Target, a phage tail protein from Bacteroidota (possibly one domain of it): MHLRKTYRIELNGVKIGTTDFEFADTPMGVIHGKINFENLESPYELFKSHCKKHNVVINQDNKEFKFIDTQVIPELKVYLENGTELNGWGGAITGMEKDDFEIQFGGITSELMQKEFKHHYDKYYGTE

Starting minibinder, 64 residues: MVKRRIRYLQIFRRGLPPALIQVDEDEVEALVAEFLARGLYVRLIEIVVDEDGKPHLHTRSMNP

Structure prediction before any mutation:
């Protein structure tokens, strides 16, 4: 089965975009993927402003290039297509300017990886 | 000709939030080797500024 799954991303209860979680470090329980933003003029300013307001640590803020890397953002939520919230330690953001953003989501249990991210699980554990 | 290159190592540790550190070109190989030896997930993130002054973001996993 090669059906591509798309995950809804919300910040403070407002949809900001989607991700396909194209990549994983399966043993570490981390998945990550490009964010496809929905009508968002400046993701850099959105995340920077949010982190400052909510006291989320910003690991790097390169203002010259509008590059930002954050710690886990508690208000950043990910939902499966059936509306279920993705469980883990949460999501963090790395990105530049407008289109070069990635979400990293960690704390994915082996059970959840097998059930929801089976293609990542199978790829890592040697199905060929 | 590349005008500038800014390098970061993104480091994932089990049960801990990710960390990001800025590194110099000559530090990359040694630091990556050390982090991999500790069993960490490591990514190299680079901002590459081309001749036109346009930045480009490159990311790659350093784990085998």
């Amino acid at each position: 089965m090669h059906l591509r799954k798309t995950y809804r991303i919300e910040l403070n209860g407002v949809k900001i975009g989607t991700t396909d979680f194209e990549f994983a470090d399966t043993p570490m329980g981390v998945i990550h993927g490009k964010i496809n933003f929905e009508n968002l003029e400046s993701p850099y300013e959105l995340f920077k402003s949010h982190c400052k307001k909510h006291n989320v640590v910003i690991n790097q803020d390169n203002k010259e290039f509008k590059f930002i890397d954050t710690q886990v953002i508690p208000e950043l939520k990910v939902y499966l297509e059936n509306g279920t919230e993705l469980n883990g330690w949460g999501g963090a953001i790395t990105g530049m300017e407008k289109d070069d953003f990635e979400i990293q989501f960690g704390g994915i249990t082996s059970e959840l990886m097998q059930k929801e991210f089976k293609h990542h699980y199978d790829k890592y554990y040697g199905t060929e | 000709m590349v005008k500038r290159r800014i390098r970061y190592l993104q480091i994932f540790r089990r049960g801990l939030p990710p960390a990001l550190i800025q590194v110099d070109e000559d530090e990359v190989e040694a630091l990556v080797a050390e982090f991999l030896a500790r069993g960490l997930y490591v990514r190299l993130i680079e901002i590459v500024v081309d001749e036109d002054g346009k930045p480009h973001l490159h990311t790659r996993s350093m784990n085998p």

The site is mostly strands and loops. Binder I6, I45, I47, V49, P55 and L57 cover a hydrophobic patch formed by target F65, F67 and M96, while the binder's second strand runs past target Q60, D69 and Q71. All structures and binding effects here are computed, not measured. Each design is made from, and compared with, the best so far, called the incumbent.

The F12->V + L20->Y variant is predicted to bind far less tightly than the starting design. In the incumbent, F12 rests on target V30 and Q104, and L20 on target Q60, F67 and D69. The variant cannot be placed reliably, so its contacts offer no explanation.

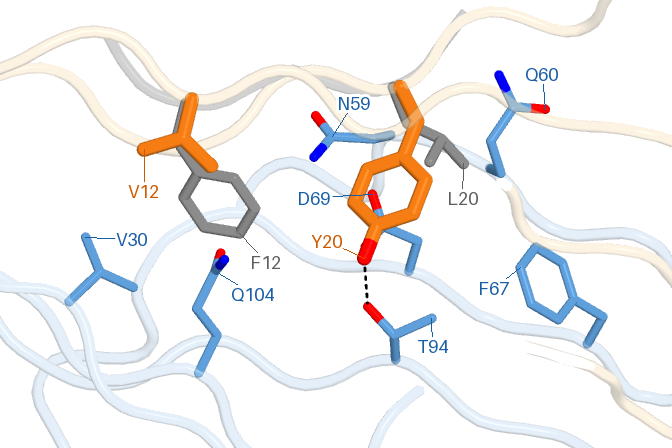
F12->V + L20->Y near target V30, Q60, F67, D69 and Q104, with old side chains gray, new ones orange and target residues blue. In every panel, a dashed line is a polar contact in that particular model; only those that persist from model to model count as bonds in the text.

With L20->N + R43->Y in place, modelled binding is about as good as the incumbent's, and neither replacement is kept. N20 gives up target F67 but hydrogen-bonds to target Q60 and D69. On the third strand, Y43 trades a salt bridge with target E102 for hydrogen bonds to target D25 and H32. Gains and losses may cancel.

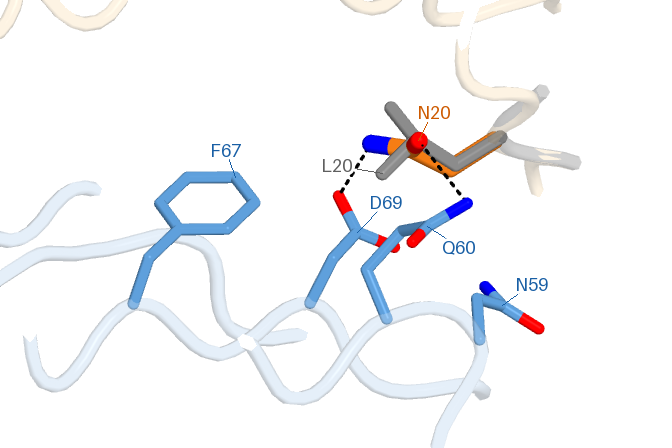
L20->N beside target N59, Q60, F67 and D69.

Predicted binding after P18->Q + Y41->W is stronger, making this the incumbent. Q18 keeps the backbone hydrogen bond to target Q71, while binder L16 takes over contact with target W89. Position 41 shifts from target D25 and H32 to the less polar P27 and M28. Binder Y8 gains a hydrogen bond to target N62, though Q10 and F12 lose target Q104. Neither replacement can be credited alone.

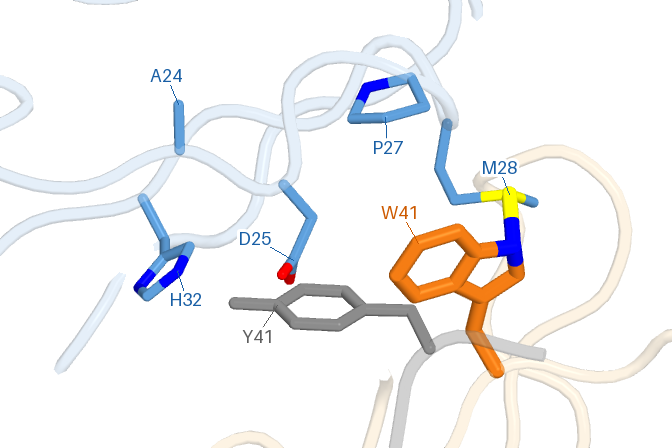
Y41->W among target D25, P27, M28 and H32.

As for R43->E, the binder is expected to bind worse, and arginine stays. The salt bridge to target E102 disappears, and E43 finds no lasting partner. An acid probably suits this acidic neighbourhood poorly.

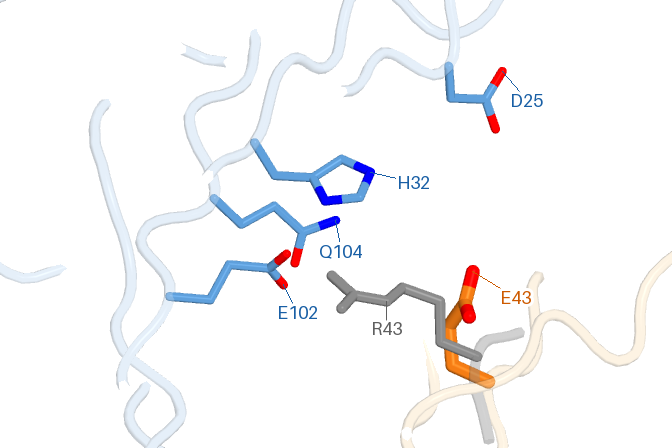
R43->E near target D25, H32, E102 and Q104.

As a result of L16->K + L20->A, predicted affinity increases, and both replacements carry forward. K16 lies against target W89, as leucine does. A20 no longer reaches target F67, but still touches target Q60 and D69 and adds a backbone hydrogen bond to that glutamine. A small side chain may let the second strand settle closer, though its effect is not isolated.

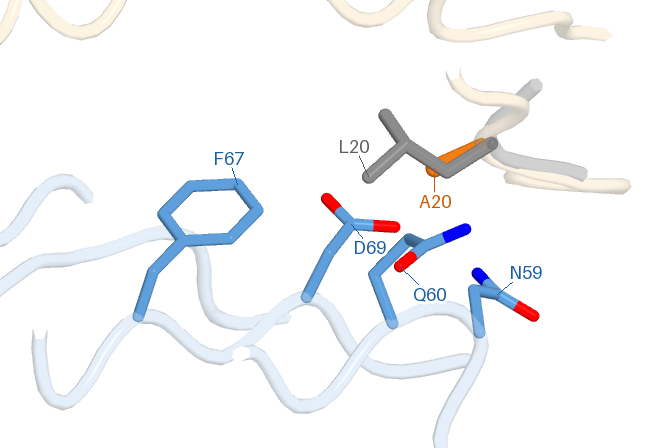
L20->A beside target N59, Q60, F67 and D69.

The Y8->F + P55->I variant is computed to bind less tightly than the incumbent and is dropped. On the first strand, F8 still meets target Q60 and F67 but lacks the hydroxyl that bonds to target N62. I55 covers target F65 and M96 as proline does, which makes the lost hydrogen bond the likelier cause.

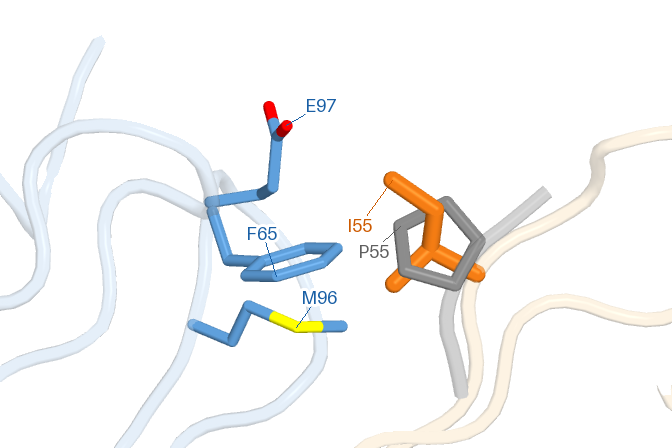
P55->I by target F65, M96 and E97.

With A20->P + P64->N in place, the target is engaged less well in the prediction, so the incumbent stands. Proline has no amide hydrogen to donate, which probably explains why position 20 loses its backbone bond to target Q60. Binder Q10 also loses its hydrogen bond to target T94. Neither residue at the binder's position 64 makes steady contact.

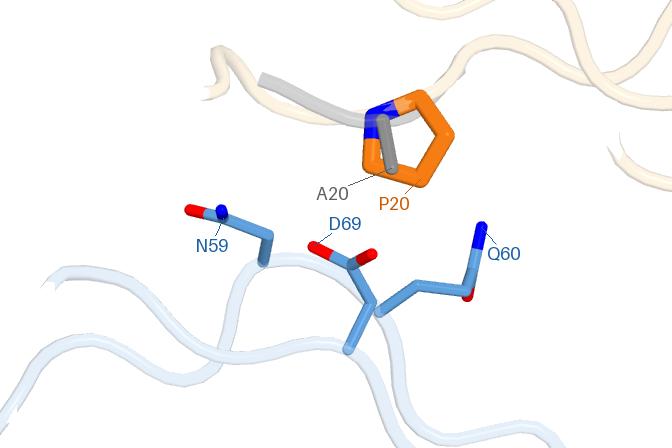
A20->P beside target N59, Q60 and D69.

Modelled binding after G15->V + W41->Y is far weaker, and both are discarded. Loop residue G15 only grazes the target, whereas valine presses on target M28 and V30. Y41 exchanges target P27 for a hydrogen bond to target D25. Valine may strain a loop that needs glycine's flexibility, but tyrosine could share the blame.

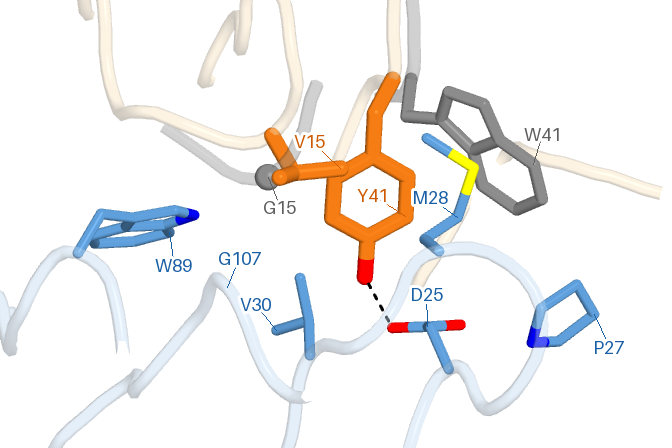
G15->V + W41->Y near target D25, P27, M28, V30 and W89.

As for K54->R, the binder is predicted to bind about as well as before, and lysine stays. Neither side chain at this fourth-strand position holds on to the target.

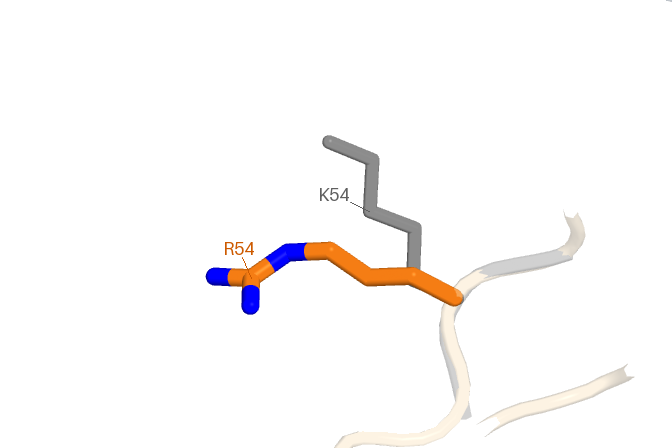
K54->R, with no target residue near enough to draw.

As a result of G15->S + L57->V, computed affinity decreases, leaving the incumbent in place. S15 adds contact with target M28 and a hydrogen bond to target W89. The shorter V57 keeps target M96 and D100 but loses target F67 and G95. Thinner coverage of the hydrophobic patch, the loss of glycine, or both may be responsible.

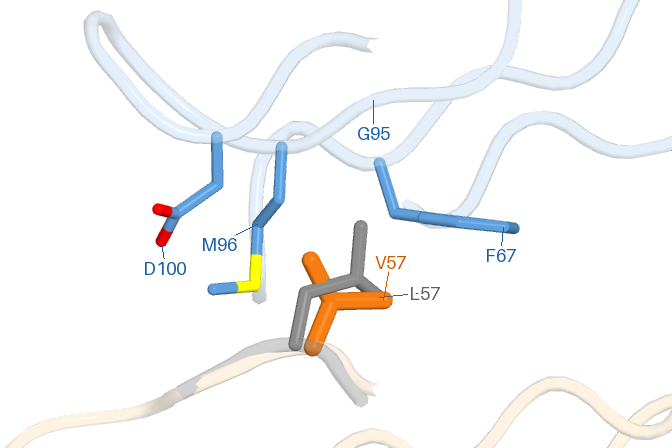
L57->V by target F67, G95, M96 and D100.

The L40->M variant is expected to bind about as tightly as the incumbent and is not adopted. This loop position makes no persistent target contact with either side chain.

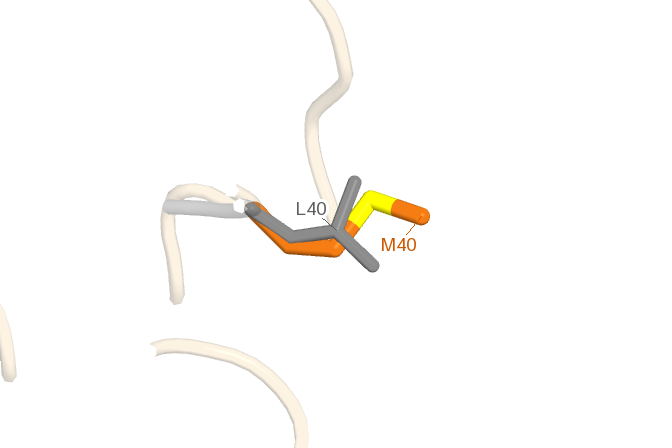
L40->M, with no target residue within drawing range.

With W41->T in place, predicted engagement of the target improves, and this design becomes the incumbent. Tryptophan leans on target P27 and M28, while threonine just brushes the methionine. Elsewhere, K16 gains target V72 and A20 gains target N59. Shedding bulk may let the second strand seat better, since the contacts at position 41 alone do not explain the gain.

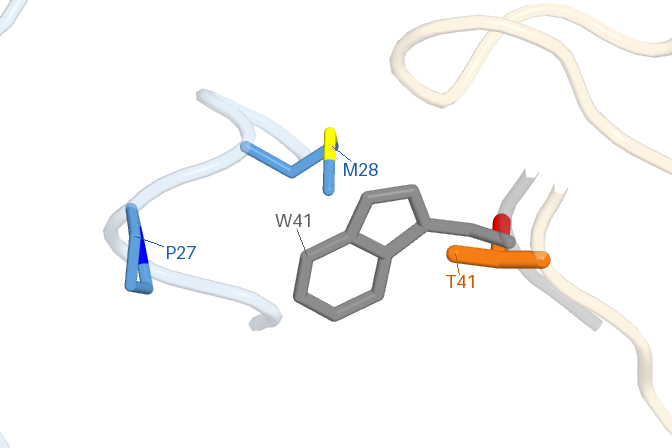
W41->T beside target P27 and M28.

Computed binding after P17->Y + H56->K is far weaker, and the pair is rejected. P17 nestles among target Q71, V72, W89 and A92. Tyrosine hydrogen-bonds to target N59 and D69 but leaves target V72 and W89, and binder K16 loses target V72 too. Position 56 hardly reaches the target either way, so disrupted packing around position 17 is the likelier cause.

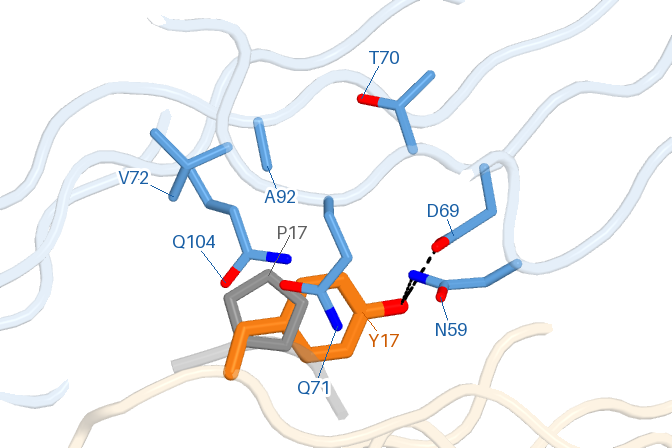
P17->Y among target N59, D69, Q71, V72 and A92.

As for Y8->F + F12->W, the binder is modelled as binding worse, and neither is retained. W12 keeps phenylalanine's contact with target Q104 and adds target V30, but F8 again forfeits the bond to target N62, and A20 slips off target N59. The missing hydroxyl is a plausible cause, although tryptophan's bulk may contribute.

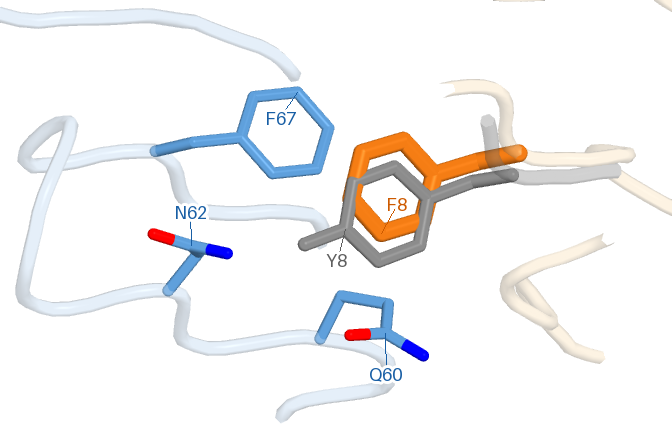
Y8->F beside target Q60, N62 and F67.

After I11->L + I45->V, predicted affinity holds, and the incumbent is unchanged. Position 11 has no stable target contact before or after, and V45 still reaches target F67, so a slightly smaller hydrophobic side chain seems sufficient there.

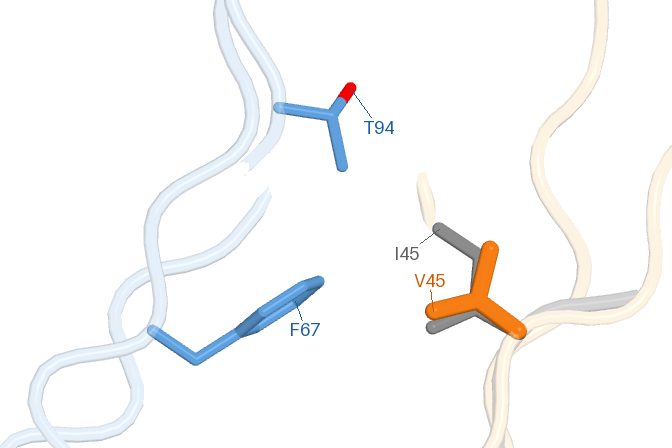
I45->V near target F67 and T94.

The Y8->F + A20->L variant is predicted to bind less tightly than the incumbent and is set aside. L20 regains target F67 but loses target N59 and the backbone bond to target Q60, while F8 cannot bond to target N62. The added hydrophobic contact apparently fails to repay these losses.

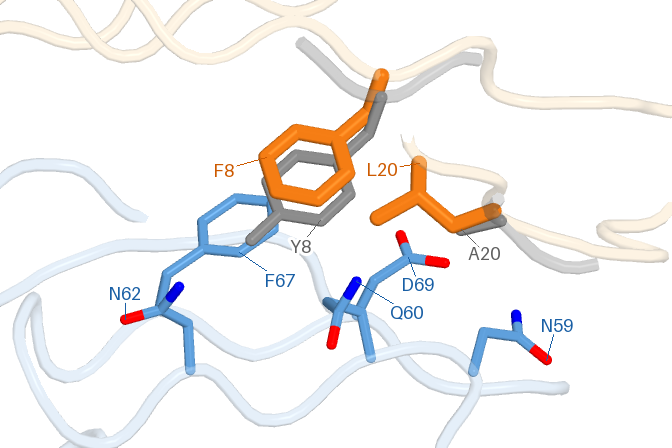
Y8->F + A20->L among target N59, Q60, N62, F67 and D69.

The best design overall carries L16->K + P18->Q + L20->A + Y41->T and is predicted to bind far better than the start, with a confidently modelled interface: MVKRRIRYLQIFRRGKPQAAIQVDEDEVEALVAEFLARGLTVRLIEIVVDEDGKPHLHTRSMNP

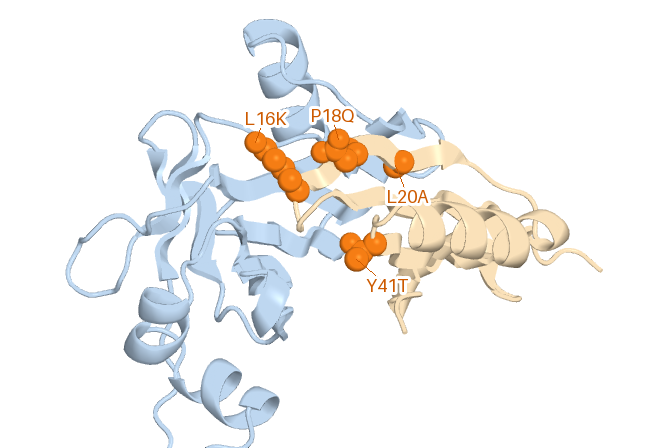
The whole final complex, with the target pale blue, the binder pale orange and side chains that differ from the start as orange spheres.

The predictions favor hydrophobic cover over target F65, F67 and M96, supplied by binder positions 6, 45, 47, 49, 55 and 57, with valine tolerated at 45. Around it they favor matched polar partners: R4 with target E64, R43 with target E102, Q10 with target D69 and T94, and the Y8 hydroxyl with target N62. Along the second strand they favor P17 against target V72 and W89, a backbone bond from position 18 to target Q71, and a small residue at 20 whose backbone can bond to target Q60. At 41, threonine is preferred to tryptophan.

The clearest thing to avoid is an acid at binder position 43. On the evidence of paired replacements only, the predictions also disfavor phenylalanine at 8, replacing F12 or G15, tyrosine at 17, proline or a bulky residue at 20, and a shorter side chain at 57.